# Engineering a nanobody against TCHQD

The target was glutathione S-transferase TCHQD from *Arabidopsis thaliana*.

Target sequence: MQLYHHPYSIDSQRVRLALEEKGIDYTSYHVNPITGKHMDPSFFRMNPNAKLPVFRNGSHIILDTIEIIEYLERIAEVSSGIEDATFNREVVEWMRKIREWESKLFTLAHIPDNRRLYVSKFLRMVVIARMAESPDLASAYHRKLREAYDTEDKLKDPGALRRSKDHLLRLLDEVETKLEGTTYLAGNEFSMADVMLIPVLARLSLLDLEEEYISSRKNLAEYWALVRRRPSYKKVIGRYFNGWRKYATLVKTWMFVRVRSLLRKY

Starting nanobody, numbered sequentially along the chain: QVQLQESGGGLVQPGGSLRLSCAASGFTFSSYAMSWVRQAPGEGREWVSSISGSGGSTYYADSVKGRFTIARDNVKNTLYLLMDSLKSDDTAVYYCARDYRYTGSYDEYFDYWGQGTQVTVSS

In silico complex, binder last:
Amino acid sequence: MQLYHHPYSIDSQRVRLALEEKGIDYTSYHVNPITGKHMDPSFFRMNPNAKLPVFRNGSHIILDTIEIIEYLERIAEVSSGIEDATFNREVVEWMRKIREWESKLFTLAHIPDNRRLYVSKFLRMVVIARMAESPDLASAYHRKLREAYDTEDKLKDPGALRRSKDHLLRLLDEVETKLEGTTYLAGNEFSMADVMLIPVLARLSLLDLEEEYISSRKNLAEYWALVRRRPSYKKVIGRYFNGWRKYATLVKTWMFVRVRSLLRKY
Amino acid sequence: QVQLQESGGGLVQPGGSLRLSCAASGFTFSSYAMSWVRQAPGEGREWVSSISGSGGSTYYADSVKGRFTIARDNVKNTLYLLMDSLKSDDTAVYYCARDYRYTGSYDEYFDYWGQGTQVTVSS
Repeated sequence: MQLYHHPYSIDSQRVRLALEEKGIDYTSYHVNPITGKHMDPSFFRMNPNAKLPVFRNGSHIILDTIEIIEYLERIAEVSSGIEDATFNREVVEWMRKIREWESKLFTLAHIPDNRRLYVSKFLRMVVIARMAESPDLASAYHRKLREAYDTEDKLKDPGALRRSKDHLLRLLDEVETKLEGTTYLAGNEFSMADVMLIPVLARLSLLDLEEEYISSRKNLAEYWALVRRRPSYKKVIGRYFNGWRKYATLVKTWMFVRVRSLLRKY
Repeated sequence: QVQLQESGGGLVQPGGSLRLSCAASGFTFSSYAMSWVRQAPGEGREWVSSISGSGGSTYYADSVKGRFTIARDNVKNTLYLLMDSLKSDDTAVYYCARDYRYTGSYDEYFDYWGQGTQVTVSS
């Protein structure tokens, strides 16, 4: 089983947490989306939406995060010998609800405009170069250009940003209320609902927003402290929030983008 | 209010083709797996095909594999069933069904159904 991902991608973290919690072995391939490596023609042919993660088992490729997790649930059920396992409806409803929050728009709104626009320009130039190099993929690359411009337009819309923040606040309030009665999101045992939520909380921590969104909620704060002690969290997220790895990734990424931009070799 | 409305059924000769549509409203369409289920006269319901919420995974009953194609348009909130090489055995009422799970399966977890559209394959 192979996973193409990036350690700082929310959906990549979700899939990796699911793999680690289920004890499923996989081969990890890092793909940095800020450098435009996910737009390389060979990767793009496998993944025309150019989104991470990409899960592969033989000839079977799964691109959607929840589809990957549900596939892993089935594999775990077969391996454990539980033939009549029933999906927990509450877990599925939480996974759906958490997915509906637009994490990309929220994240980009917390990055300084000049840095965000510099990277956005670089990535658009990469896409234009790939269209010229691979005419058979031009339609799919053109779709990615439109998505990039649409995202930039949304970032200029104060209403869209306010709605994204309000949505997150409502989601976290629902989680706070639920955690009043349970240890984990869908009950007293860890589930795939927690796998969907934990990377959201980790993103808030990465953006220095814990005080505003997490610490202000007693039950959520206790939950956050609890889940960070899990071995899966430490391996998938905690290890990469270490200053050395975070710093090394930032330096490599920024140098790559700057050198390629200065040389105009996209 | 969840609503599913099938269309595109009709009379066709053996070997012919039809495209069924299912217009969905009242829910976030892309968050649910969708299925086609058929019921022949005097018989029980038979699962035909399923598609995941993203459209990334498709599943077919052995009786239709290679002849039928399930598709969805998450912008138009529409489910499709493209039926080729139709046989008299394909005569049935075809129903659009919503799965409460994201990925479709053989285990029917359908919580909402359409009214059905009649497909008749007659020589």

All structures and binding effects described here come from computation, not experiment.

## 1. Mutant T103->S/G104->P

Both substitutions lay in the nanobody's third binding loop, CDR3. The starting design, the initial template, could not be placed reliably on the target, so T103 and G104 had no assignable contacts. Predicted binding remained just as poor. Removing a methyl group and replacing flexible glycine with rigid proline yielded no defined complex.

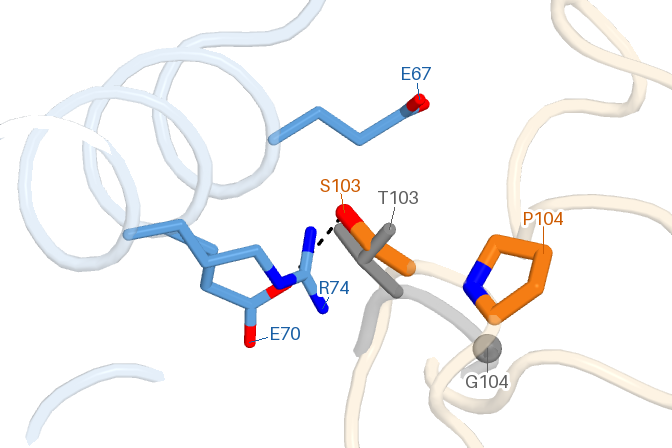
T103->S/G104->P near target E67, E70 and R74, with old side chains in gray, new ones in orange and target residues in blue. Throughout, dashed lines are the polar contacts of just the one model drawn; the description keeps to bonds found in a majority of the models.

## 2. Mutant T103->S/Y109->W

The same serine was paired with a larger aromatic ring at CDR3 position 109. Neither original residue had a known partner. Computed binding was no better, the placement stayed uncertain, and the template was retained.

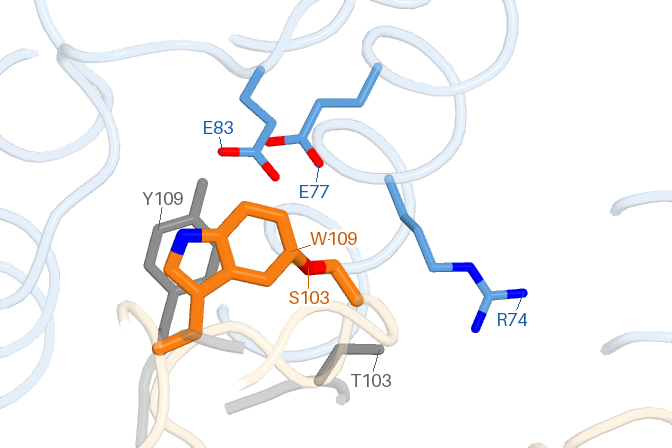
T103->S/Y109->W near target R74, E77 and E83, with the old binder superimposed on the new pose.

## 3. Mutant Y102->R

A positively charged arginine replaced CDR3 tyrosine Y102, whose contacts were likewise unknown. This left predicted affinity equally low, with no dependable structure to explain why. The substitution was dropped.

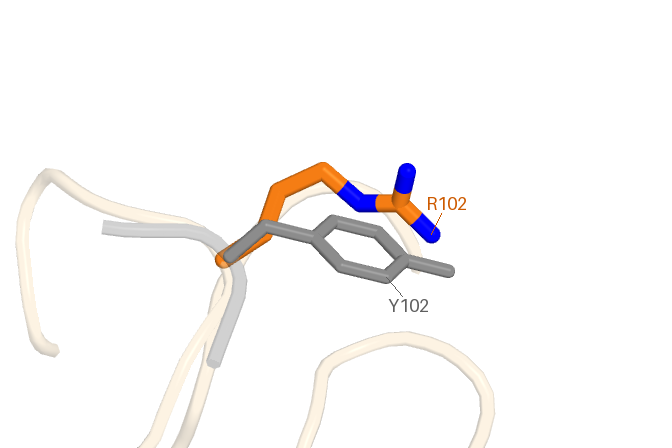
Y102->R, with the old binder superimposed on the new pose and no target residue near enough to draw.

## 4. Mutant Y100->W/T103->S

In CDR3, tryptophan replaced Y100 and serine again replaced T103, neither of which had established contacts. Predicted affinity increased greatly, and this mutant became the template.

A well-defined complex emerged. W100 rested against target N88, R89 and V92 and made a backbone hydrogen bond with R96. S103 lay against target E67 and E70, hydrogen bonding to E70 through both side chain and backbone. The broad indole of W100 plausibly suited the valine and the nonpolar stretch of the arginine side chain. Serine had not rescued mutants 1 or 2, which hints at a role for tryptophan, but the gain belonged to the pair.

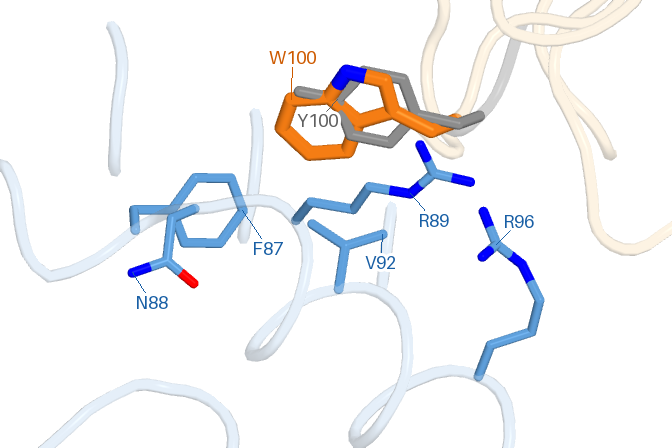
Y100->W beside target F87, N88, R89, V92 and R96.

## 5. Mutant S54->R/W100->Y

Arginine replaced S54 in CDR2, which hydrogen bonded to target E67, and tyrosine replaced W100 on the target's N88, R89 and V92 patch. Computed binding went down sharply, and the template stood. The complex was no longer well defined. Arginine might have crowded the serine's site, or the smaller ring might have covered its patch too poorly.

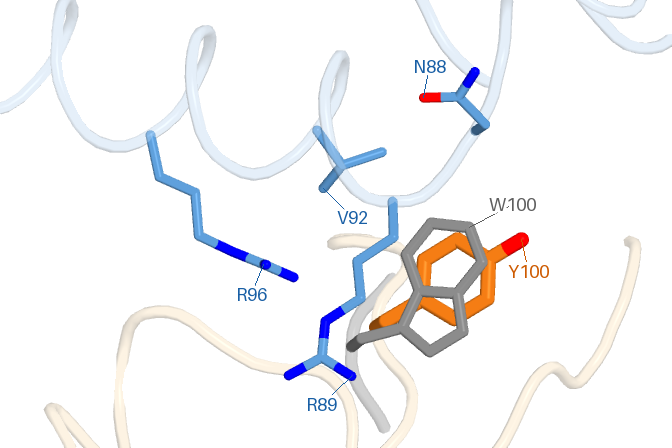
W100->Y with target N88, R89, V92 and R96.

## 6. Mutant W100->Y/Y106->W

Two CDR3 aromatics traded places: W100, which lay against the patch around target V92, and Y106, which had no consistent partner. The exchange was predicted to diminish binding severely and was discarded. No reliable placement remained, suggesting that a tryptophan elsewhere in the loop could not stand in for W100.

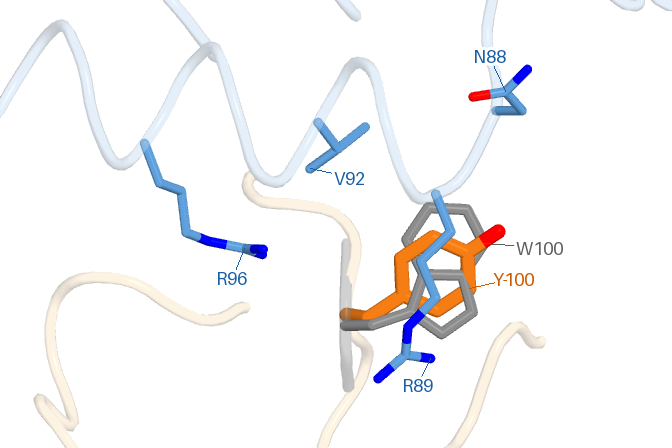
W100->Y near target N88, R89, V92 and R96.

## 7. Mutant W100->Y/D107->K/E108->P

Tyrosine at the same patch was combined with replacement of two acidic CDR3 residues, neither in sustained contact with the target. Predicted binding was much reduced, so the template was kept. The nanobody lost its defined position. Proline may have distorted the loop, but its effect could not be separated from the others.

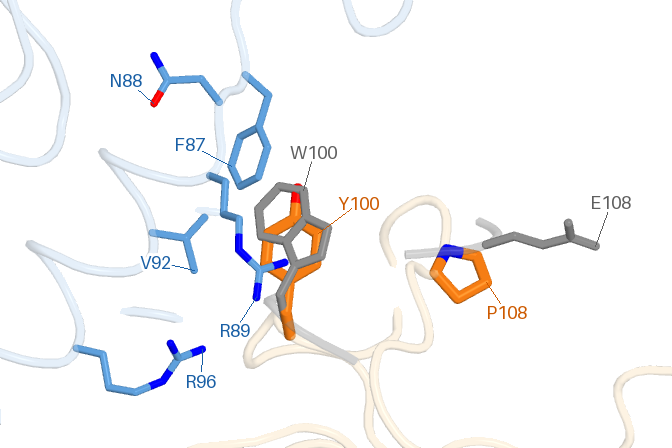
W100->Y/E108->P with target F87, N88, R89, V92 and R96.

## 8. Mutant W100->Y/Y102->W

This exchange involved W100 and another CDR3 contact residue. Y102 touched target D64, I66 and E67, with a hydrogen bond to D64 and a backbone hydrogen bond to E70. Predicted affinity decreased steeply, and the mutant was set aside. No new contacts could be trusted. Losing the Y102 hydroxyl may have added to the cost of a smaller ring at position 100.

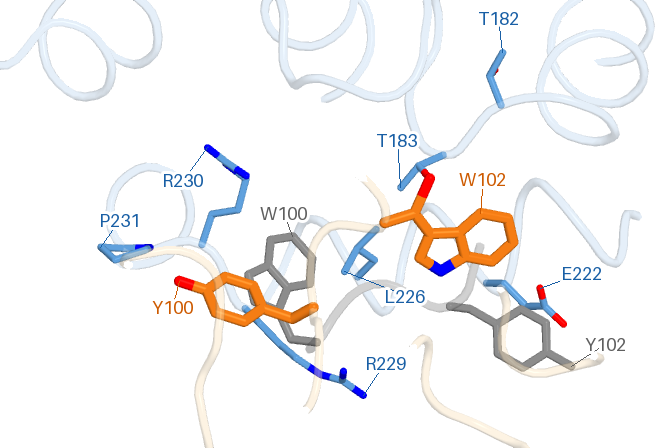
W100->Y/Y102->W near target T182, T183, E222, L226, R229, R230 and P231, with the old binder superimposed on the new pose.

## 9. Mutant S31->R/W100->Y

S31 in CDR1 lay against target R96 and, like W100, made a backbone hydrogen bond with it. Replacing both sent computed binding far down, leaving no credible complex, and the template stayed. Arginine beside target R96 could be repulsive. However, mutants 5 to 9 all shared W100->Y, making it the simplest explanation for their losses, although it was never tested alone.

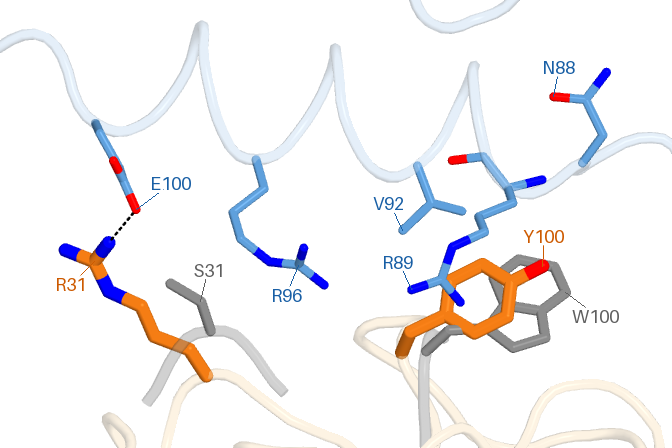
S31->R/W100->Y beside target N88, R89, V92, R96 and E100.

## 10. Mutant G53->S/S105->Y/Y109->E

G53 in CDR2 had no consistent partner, while in CDR3, S105 grazed target R74 and Y109 grazed target E83. Together, the substitutions were predicted to boost binding greatly, and all three entered the template.

S53 hydrogen bonded to target E67 through side chain and backbone, Y105 lay against target Y71 and R74, and E109 made no lasting contact. Nanobody Y102 gained packing against target V92 and R96. Two like-charge approaches disappeared, nanobody R98 to target R89 and nanobody R101 to target R74, as did the salt bridge from R101 to target E70. Added hydrogen bonding, broader packing and less repulsion may all have contributed, and no single substitution can be credited.

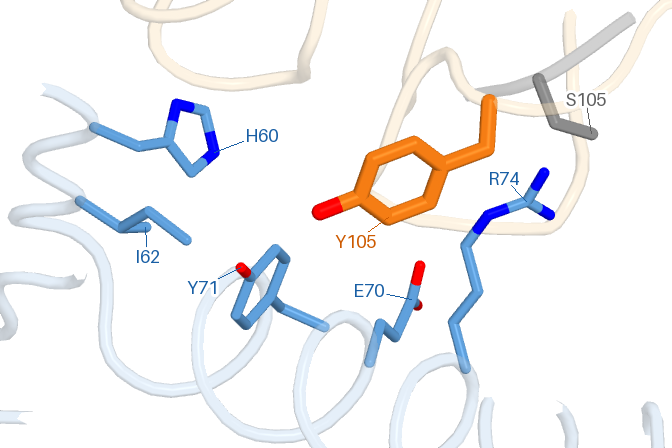
S105->Y among target H60, I62, E70, Y71 and R74.

## 11. Mutant S103->K

Lysine replaced the CDR3 serine that sat against target E70 and hydrogen bonded to it. A large decrease in predicted affinity followed, and serine was retained. The mutant had no reliable placement. Although lysine complements glutamate in charge, its long side chain probably could not reproduce the close fit of a small hydroxyl.

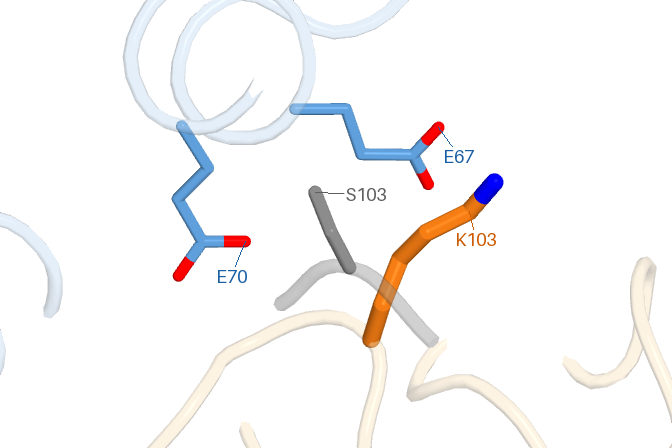
S103->K beside target E67 and E70.

## 12. Mutant S35->N/S57->T

S35 in CDR1 lacked a stable target contact, and S57 in CDR2 only brushed target H60. Predicted binding was essentially unchanged, so neither substitution was kept. N35 found no partner, and T57 brushed target E67. Nanobody R98 approached target R89, while Y105 lost contact with target Y71. Both substituted sites seemed peripheral enough to tolerate modest polar changes.

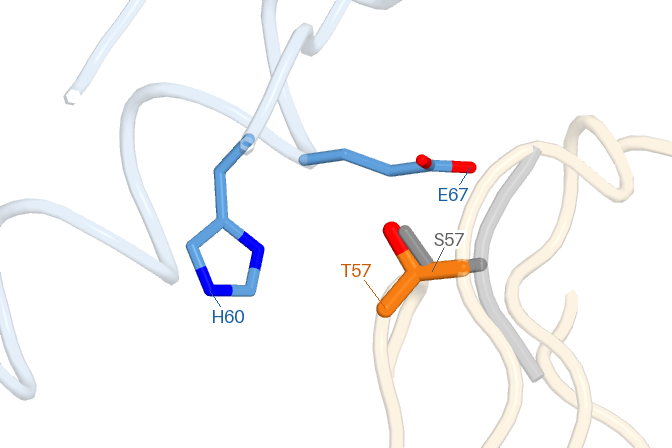
S57->T near target H60 and E67.

## 13. Mutant S35->N/Y106->W

Asparagine at the noncontacting position 35 was paired with enlargement of Y106, which lightly touched target R74. Computed binding stayed about level, and the template was kept. W106 packed against target R74, and nanobody D111 against target R89. These gains may have been offset as Y105 left target Y71 and like charges drew together: nanobody R98 with target R89, and nanobody E108 with target E83.

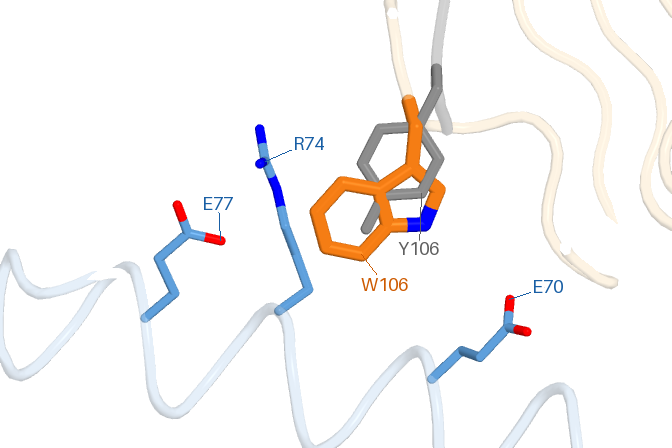
Y106->W beside target E70, R74 and E77.

## 14. Mutant D107->K

This substitution reversed the charge of a CDR3 residue with no persistent target contact. Predicted binding was improved, and the mutant became the template.

K107 also lacked a steady partner. Nanobody D111 gained packing against target R89, nanobody R98 approached that same arginine, and Y105 left target Y71. These shifts also occurred in mutant 13, so they do not explain the gain. Longer-range electrostatics or altered loop preferences are possibilities. In mutant 7, the accompanying substitutions may have masked any benefit of this lysine.

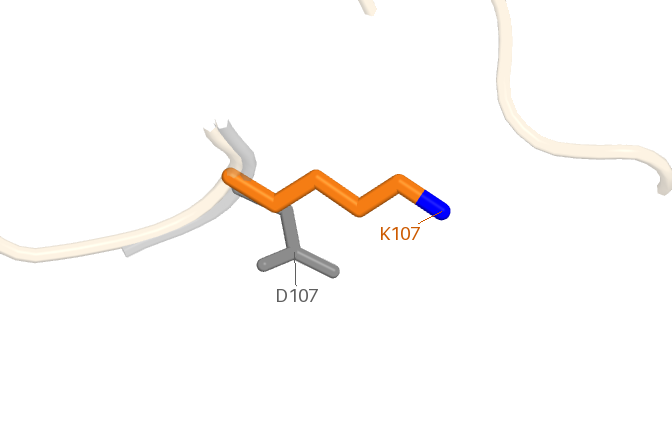
D107->K, with no target residue near enough to draw.

## What the target favors

Mutant 14 was the best design overall, carrying G53->S/Y100->W/T103->S/S105->Y/D107->K/Y109->E. Its interface was confidently modelled, and its predicted binding far exceeded that of the start.

Final sequence: QVQLQESGGGLVQPGGSLRLSCAASGFTFSSYAMSWVRQAPGEGREWVSSISSSGGSTYYADSVKGRFTIARDNVKNTLYLLMDSLKSDDTAVYYCARDWRYSGYYKEEFDYWGQGTQVTVSS

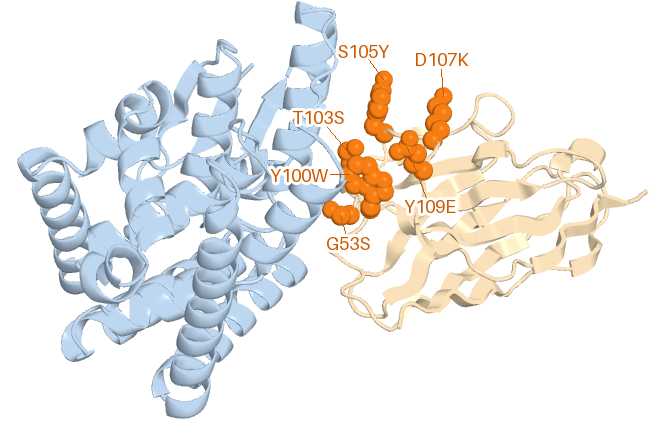
The final complex, with the target in pale blue, the nanobody in pale orange and side chains differing from the start as orange spheres.

On this largely helical site, the predictions favor small hydroxyl residues facing the glutamates: nanobody S52, S53 and S54 at target E67, and S103 at target E70. They favor aromatic rings over nonpolar groups and arginines, with W100 on target N88, R89 and V92, Y102 on target I66, V92 and R96, and Y105 and Y106 on target R74. Nanobody S31 and Y32 add contacts with target R96, and D111 forms a salt bridge with target R89. Away from direct contact, lysine is preferred to aspartate at nanobody position 107.

The predictions argue against lysine at nanobody position 103 and, in every combination tried, tyrosine at position 100. At these contact sites, they appear to favor a matching size and shape over simply supplying an opposite charge or any aromatic ring.